# Fitting a nanobody to a charged surface of a Rieske protein

The surface this nanobody covers is a patch of short strands and adjoining loops on a Rieske 2Fe-2S domain-containing protein from Rhabdothermincola. It is rich in charged side chains, most of them acidic, with a cysteine and a proline offering nonpolar footholds. Every structure and outcome described here comes from computation, and none from experiment.

Target sequence: MGWTPVARSETVEPGAVVEITLDGREVVLWRGRSGVICVMDARCPHQWSPLGAEGRVDGDELVCTAHFWRFDREGCGTKVTVLGRRDPKADIRVHPSRERDGVVEVLLGTAQLEGPPQAEGGVAR

Starting nanobody: DVQLQESGGGLVQAGGSLRLSCAASGSTLSDYSVGWWRQAPGKEREFVARIMRSGRTRLADSVKGRFTISIDSAENTLALQMNRLKPEDTAVYYCFAVDFGDYWGQGTQVTVSS

Folding the sequences together gives this model.
Amino acid sequence: MGWTPVARSETVEPGAVVEITLDGREVVLWRGRSGVICVMDARCPHQWSPLGAEGRVDGDELVCTAHFWRFDREGCGTKVTVLGRRDPKADIRVHPSRERDGVVEVLLGTAQLEGPPQAEGGVAR
Amino acid sequence: DVQLQESGGGLVQAGGSLRLSCAASGSTLSDYSVGWWRQAPGKEREFVARIMRSGRTRLADSVKGRFTISIDSAENTLALQMNRLKPEDTAVYYCFAVDFGDYWGQGTQVTVSS
């Protein structure tokens, strides 16, 4: 399909994490220090933590505060060790998005190339 | 679970090239964020390169311009092409796959002589 308006840009202030449902999918809209809108799945891939409630913006990353996994604007997951090493963690899906005339638009209808399914009731860590 | 087996390590002179391979079984590599770590004796392990499920790649600054990471979907293998090798690249190289858990192989030794 095409670009779908989903929110007014002003509702996604820097540092805000806004959860909405798009076509049956829960997503979060956020922006960091760069001011660039980012639209991601609403669930942290680790243990399904709801990023609308548990997500916090730090710089240009979204941090899931349940276990402090971090996701950059391209969905690259990491966790920072006490010594500062960034260990790779699972990716989170990023939905194509843009802003036009004060409106956040998301590209629906993009075929999902898919990653592994999120675990349901997996071992907690 | 995915099982990972590295190969392609060996002894090479500085300035030379090696290509590491990681064969996966039990799952399709493109369903994971995959990549390579390395660990030299007496040092903490170091990130080398990664392909995200989106296809985007990340490389450590120390290897940018010299290393290339790729997936062969038909063979279900991950490769690391290493060019212009330096003695500092000497390490055991591990491929990894991440999703809900962290998976790695047993590693392959790369030794770069001066």
């Amino acid at each position: 399909m095409g670009w779908t308006p989903v929110a007014r840009s002003e509702t996604v202030e820097p540092g805000a994490v806004v959860e909405i449902t798009l076509d049956g999918r829960e997503v979060v809209l956020w922006r960091g220090r760069s001011g660039v809108i980012c639209v991601m799945d609403a669930r942290c891939p680790h243990q399904w933590s709801p990023l609308g409630a548990e997500g916090r913006v730090d710089g240009d990353e979204l941090v899931c505060t349940a276990h402090f996994w971090r996701f950059d604007r391209e969905g690259c997951g990491t966790k920072v060790t006490v010594l500062g090493r960034r260990d790779p963690k699972a990716d989170i899906r990023v939905h194509p998005s843009r802003e036009r005339d004060g409106v956040v638009e998301v590209l629906l209808g993009t075929a999902q190339l898919e990653g592994p399914p999120q675990a349901e009731g997996g071992v907690a860590r | 679970d995915v099982q990972l087996q590295e190969s392609g390590g060996g002894l090479v002179q500085a300035g030379g090239s090696l290509r590491l391979s990681c064969a996966a079984s039990g799952s399709t590599l493109s369903d994971y964020s995959v990549g390579w770590w390395r660990q030299a004796p007496g040092k903490e392990r170091e990130f080398v390169a990664r392909i995200m499920r989106s296809g985007r790649t990340r490389l450590a600054d120390s290897v940018k311009g010299r290393f290339t990471i790729s997936i062969d979907s038909a063979e279900n293998t991950l490769a690391l092409q290493m060019n212009r090798l330096k003695p500092e690249d000497t390490a055991v190289y591990y491929c990894f796959a991440v999703d809900f858990g962290d998976y790695w192989g047993q590693g392959t030794q790369v030794t770069v002589s001066s």

Residues are numbered sequentially along each chain, without an antibody numbering scheme. In the starting model, target Asp91 is engaged by the binder's Ser33 from CDR1 and Arg50, Met52 and Arg53 from CDR2. Further along CDR2, Arg56 and Arg58 face an acidic patch formed by target Asp72 and Glu74. CDR3 and framework Trp37 cover the target's Asp87 to Lys89, while framework Glu44 and Arg45 pair with target Arg85 and Asp87, respectively.

Each trial edits the parent sequence, meaning the best design so far, and is compared with it.

## 1. Arginine 58 to lysine

Changing arginine 58 to lysine in CDR2 improves predicted binding, and the variant becomes the parent sequence. Lysine does what arginine did, forming salt bridges with target Asp72 and Glu74 and resting against Cys76. The visible gain lies nearby, where binder Met52 now also meets target Gly75. The slimmer cation may let the loop settle more closely while still satisfying the acidic patch.

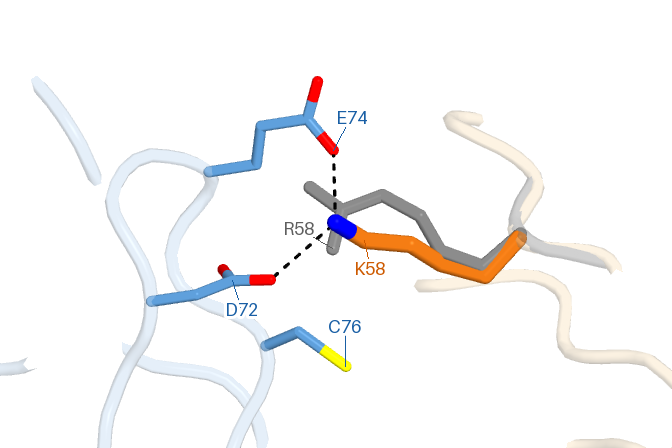
Arginine 58 (gray) to lysine (orange), with the old binder laid onto the new pose and target Asp72, Glu74 and Cys76 in blue. Throughout, dashed lines are the polar contacts of just the one model drawn; the description keeps to bonds found in a majority of the models.

## 2. Phenylalanine 96 to leucine

The edit of phenylalanine 96 to leucine, at the base of CDR3, has a strongly negative predicted effect. Phe96 lies against target Pro88, and with leucine the nanobody can no longer be placed reliably. Aromatic faces stack well on proline rings, so a smaller, branched side chain is probably a poor substitute despite being hydrophobic. Phe96 stays.

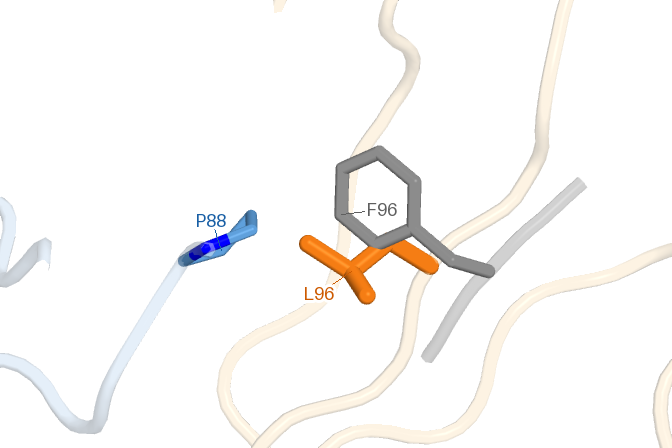
Phenylalanine 96 to leucine, beside target Pro88.

## 3. Valine 98 to isoleucine

Taking valine 98 to isoleucine in CDR3 gives a poorer predicted binder, so valine is retained. Valine sits against target Pro88 and Lys89, and isoleucine keeps those contacts while extending to Ala90. The contacts alone do not explain the loss, though the extra carbon may crowd a spot that valine already fills.

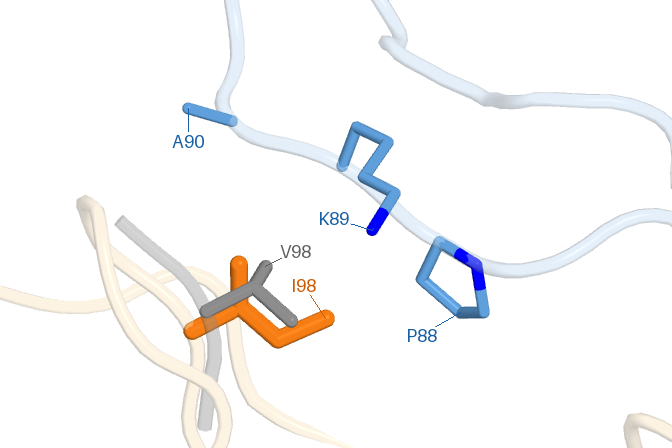
Valine 98 to isoleucine, with target Pro88, Lys89 and Ala90.

## 4. Methionine 52 to lysine

With methionine 52 changed to lysine, the design scores far below the parent sequence and is set aside. This CDR2 methionine lies across target Glu74, Gly75, Cys76 and Asp91, whereas the lysine variant has no well-defined position on the target. The acidic neighbors might seem to invite a cation, but the site probably depends on close nonpolar packing, and partly burying a charge is costly.

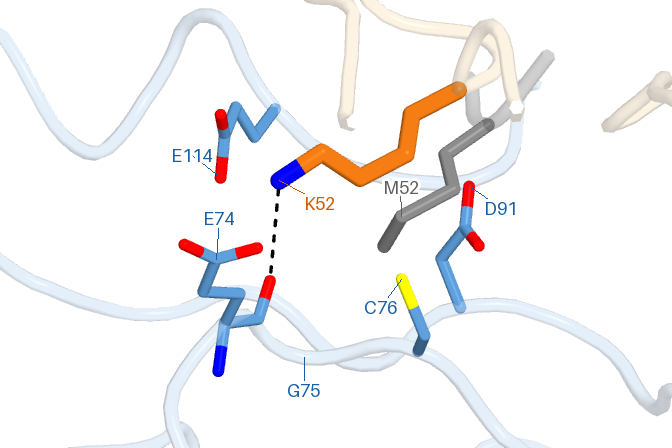
Methionine 52 to lysine, among target Glu74, Gly75, Cys76 and Asp91.

## 5. Serine 54 to leucine

Serine 54 to leucine, also in CDR2, is computed to be unfavorable and is not kept. Serine has no consistent partner on the target. Leucine only grazes target Arg93, while elsewhere binder Phe100 comes against target His46. A plausible reading is that the leucine remains largely exposed, adding hydrophobic surface with little to cover it.

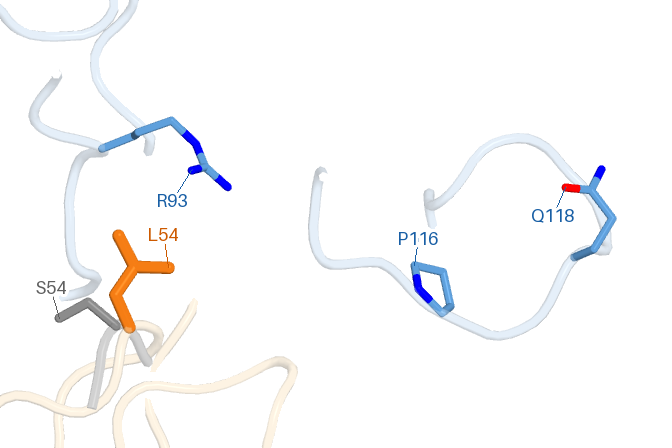
Serine 54 to leucine, with target Arg93, Pro116 and Gln118.

## 6. Aspartate 99 to alanine

Predicted binding is sharply reduced by changing aspartate 99 to alanine in CDR3. Asp99 merely brushes target Trp69 and Ala90, yet the alanine variant yields no dependable complex. Such light contacts do not account for so large an effect. The aspartate, which is retained, may instead help to shape its own loop.

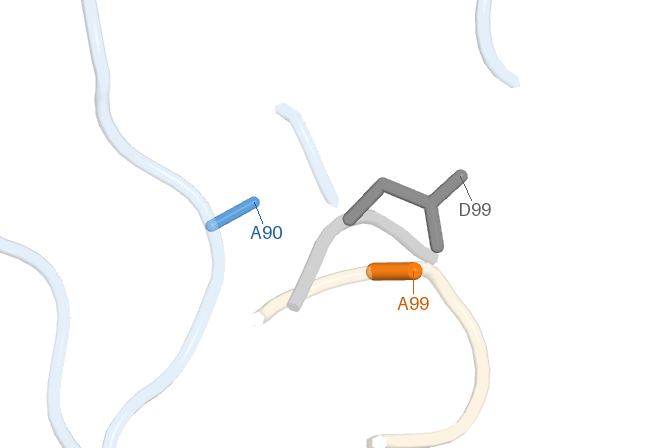
Aspartate 99 to alanine near target Ala90, with the variant laid onto the parent's pose.

## 7. Phenylalanine 96 to asparagine

Editing phenylalanine 96 to asparagine makes a much poorer predicted binder. The ring that covered target Pro88 gives way to a small polar amide, and the binding arrangement becomes uncertain. Together with the leucine result, this suggests that the proline needs a broad, flat partner. The parent sequence stands.

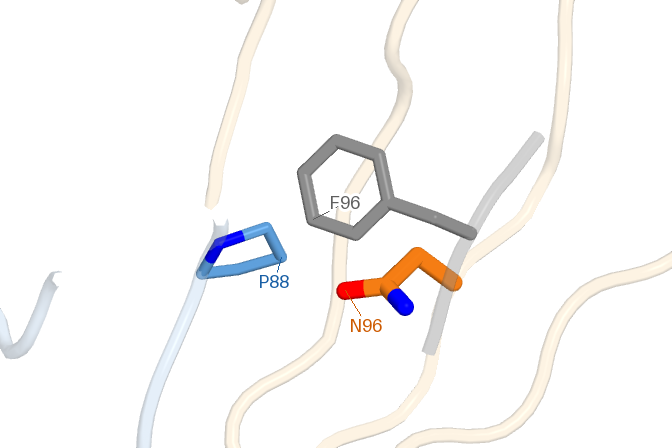
Phenylalanine 96 to asparagine, next to target Pro88.

## 8. Serine 33 to leucine

The predicted effect of serine 33 to leucine, in CDR1, is strongly negative. The serine hydrogen-bonds to target Asp91, and with leucine the model finds no convincing placement for the binder. Leucine's side chain cannot make that bond, and it probably takes up too much room where CDR1 and CDR2 converge on the aspartate. The edit is dropped.

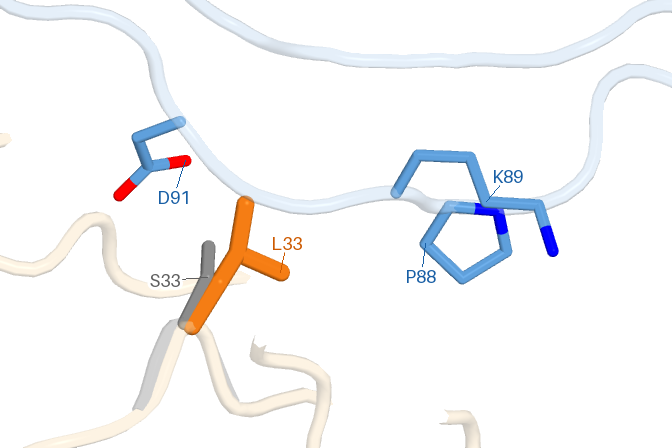
Serine 33 to leucine, overlaid on the parent's pose, with target Pro88, Lys89 and Asp91.

## 9. Serine 33 to tyrosine

Serine 33 to tyrosine scores far below the parent sequence and is discarded. The defined hydrogen bond to target Asp91 gives way to an uncertain complex. Tyrosine still has a hydroxyl, but carries it at the far end of a rigid ring, presumably well beyond the spot where serine's is useful.

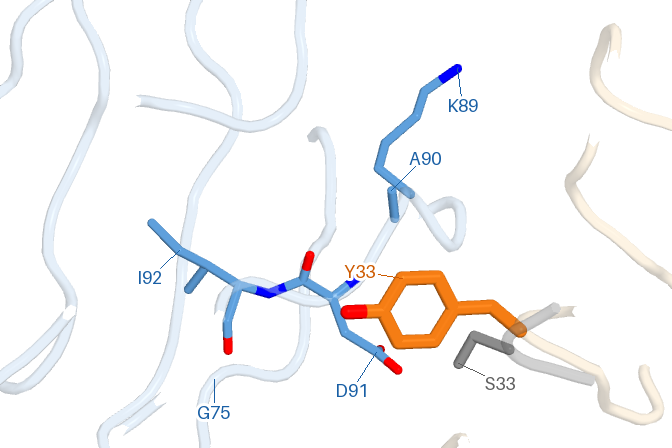
Serine 33 to tyrosine, overlaid on the parent's pose, with target Gly75, Lys89, Ala90, Asp91 and Ile92.

## 10. Arginine 50 to glutamate

Changing arginine 50 to glutamate is computed to be highly unfavorable. This CDR2 arginine forms a salt bridge with target Asp91, hydrogen-bonds to the backbone of Gly77 and Lys89, and leans on Cys76. With glutamate, no reliable binding mode emerges. The likely cause is that a shorter, negative side chain loses the hydrogen-bond donors and also repels the aspartate. Arg50 remains.

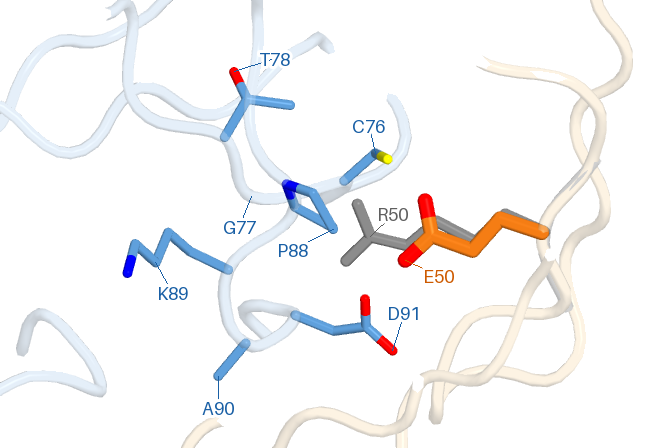
Arginine 50 to glutamate, overlaid on the parent's pose, with target residues including Cys76, Gly77, Lys89 and Asp91.

## 11. Arginine 56 to histidine

Arginine 56 to histidine leaves predicted binding essentially unchanged, and the parent sequence keeps its arginine. Histidine still lies against target Glu74 but gives up the salt bridge to it, while binder Phe100 picks up a contact with target His46. Either this CDR2 salt bridge contributes little, as is common for exposed ion pairs, or the new contact offsets its loss.

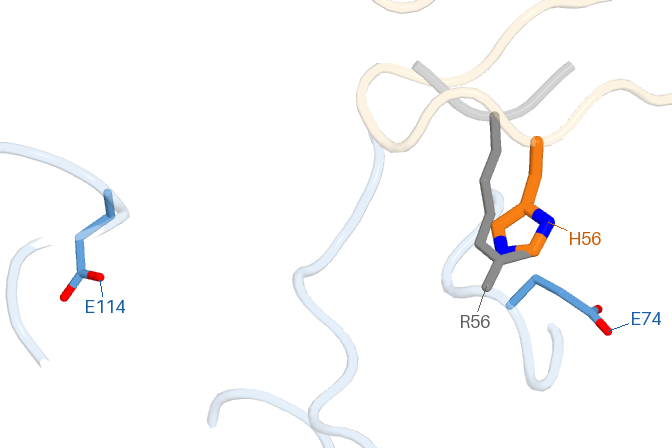
Arginine 56 to histidine, with target Glu74 and Glu114.

## 12. Methionine 52 to threonine

The edit of methionine 52 to threonine greatly reduces predicted binding and is not carried forward. Methionine spans the gap between target Glu74 to Cys76 and Asp91, and the threonine variant cannot be positioned with any assurance. Since threonine is neutral, charge alone cannot explain this position's sensitivity. A short, branched side chain probably cannot reproduce methionine's fit.

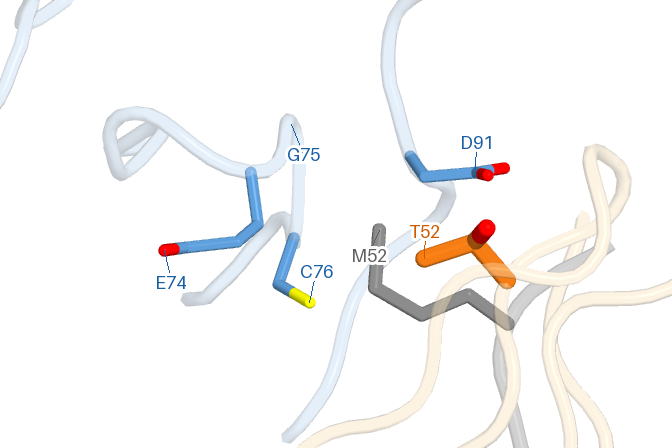
Methionine 52 to threonine, with target Glu74, Gly75, Cys76 and Asp91.

## 13. Aspartate 99 to tryptophan

Aspartate 99 to tryptophan has a negative predicted effect, so the aspartate stays. For all its size, tryptophan only skims target Ala90 and loses the faint contact with target Trp69. The penalty is milder than with alanine, a difference the contacts leave unexplained. Both results would fit an indirect role for the aspartate in CDR3.

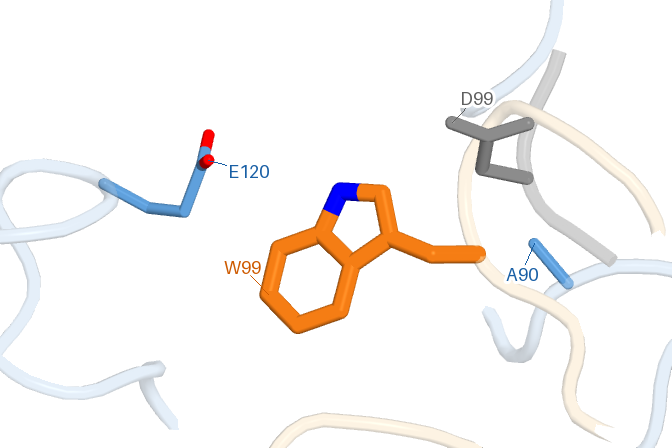
Aspartate 99 to tryptophan, with target Ala90 and Glu120.

## 14. Methionine 52 to phenylalanine

Changing methionine 52 to phenylalanine produces a far poorer predicted binder, and methionine is kept. Where methionine nestles against target Glu74, Gly75, Cys76 and Asp91, the aromatic variant gives no trustworthy complex. Hydrophobicity therefore seems insufficient, and the site may need a slender, flexible chain that can follow the target's backbone.

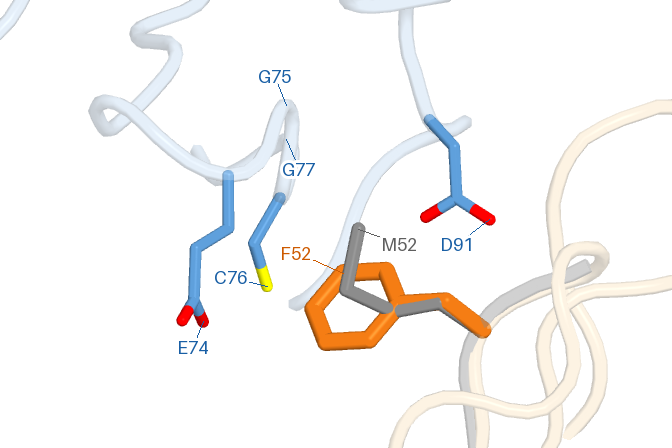
Methionine 52 to phenylalanine, overlaid on the parent's pose, with target Glu74 to Gly77 and Asp91.

## 15. Serine 33 to histidine

Serine 33 to histidine is computed to be very unfavorable and is not adopted. Histidine could in principle replace serine's hydrogen bond to target Asp91, but the binder's placement is left unresolved. Leucine, tyrosine and histidine differ in chemistry and are all much larger than serine, which points to limited space as their shared problem.

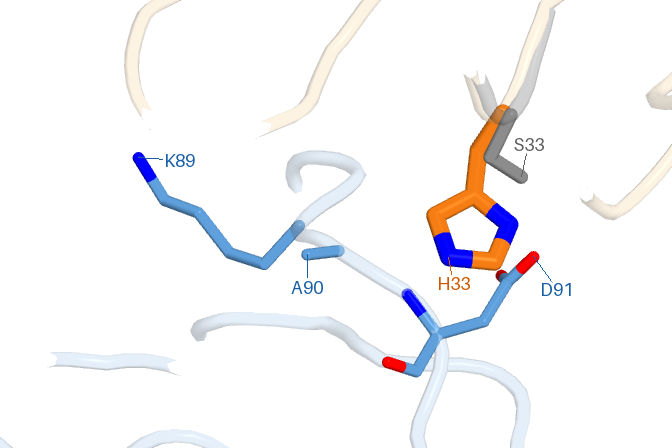
Serine 33 to histidine, overlaid on the parent's pose, with target Lys89, Ala90 and Asp91.

## 16. Phenylalanine 100 to arginine

With phenylalanine 100 changed to arginine in CDR3, the design scores above the parent sequence and replaces it. Phenylalanine rested on target Ala124, near the end of the chain, whereas arginine lies against His46 in a separate target loop. No new salt bridge appears. Arginine may suit this spot because it can lie along a histidine ring while keeping its charged tip hydrated.

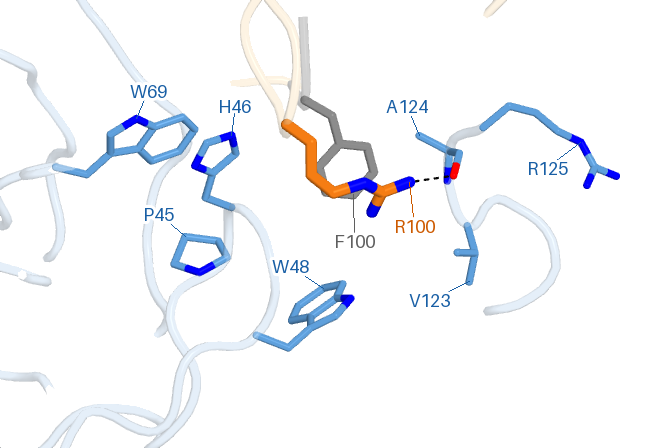
Phenylalanine 100 to arginine, with target residues including Pro45, His46, Val123 and Ala124.

## 17. Methionine 52 to lysine

Methionine 52 to lysine, now in the parent sequence carrying Arg100, has a strongly negative predicted effect. Methionine still contacts target Glu74, Gly75, Cys76 and Asp91, and lysine again leaves the complex ill-defined. The change in CDR3 apparently does not relieve the need for this CDR2 packing, so Met52 stays.

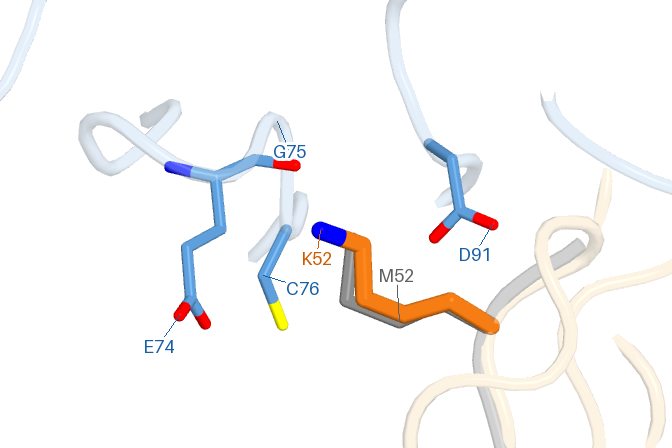
Methionine 52 to lysine, overlaid on the parent's pose, with target Glu74, Gly75, Cys76 and Asp91.

## The resulting design

The best design is that of trial 16, which combines arginine 58 to lysine with phenylalanine 100 to arginine. It is a far better predicted binder than the starting nanobody, although its interface is modelled with only moderate confidence.

Final sequence: DVQLQESGGGLVQAGGSLRLSCAASGSTLSDYSVGWWRQAPGKEREFVARIMRSGRTKLADSVKGRFTISIDSAENTLALQMNRLKPEDTAVYYCFAVDRGDYWGQGTQVTVSS

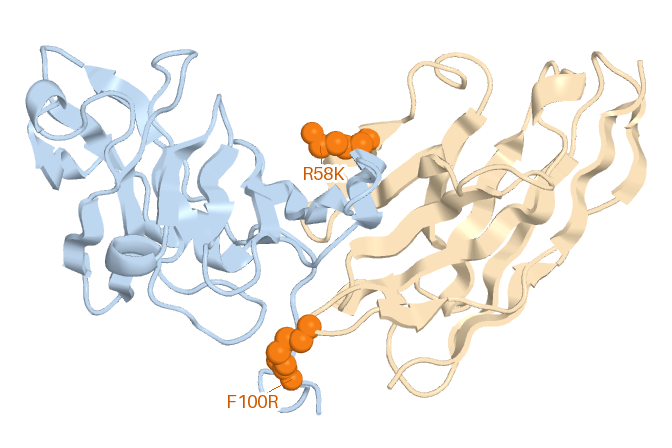
The final complex, with the target in pale blue, the binder in pale orange, and the edited side chains Lys58 and Arg100 as orange spheres.

## What this target wants from a binder

The predictions favor an interface centered on target Asp91 and the neighboring Cys76 and Pro88. On the binder, that means a small hydrogen-bonding serine at 33, an arginine at 50 to reach both the aspartate and the target backbone, a flexible nonpolar methionine at 52, and an aromatic ring at 96 over the proline. Valine is preferred to isoleucine at 98, and aspartate is worth keeping at 99 despite its sparse contacts.

There is more latitude around this center. Lysine is favored at binder position 58, facing target Asp72 and Glu74, and arginine at 100, beside target His46, while 56 accepts arginine or histidine. Binder Glu44, Arg45 and Asp102 keep their salt bridges to target Arg85, Asp87 and Lys89, though no trial tests their importance.

The predictions argue against bulk at binder position 33, charge reversal at 50, charged, short or rigid replacements at 52, a leucine with little to contact at 54, and loss of the ring at 96.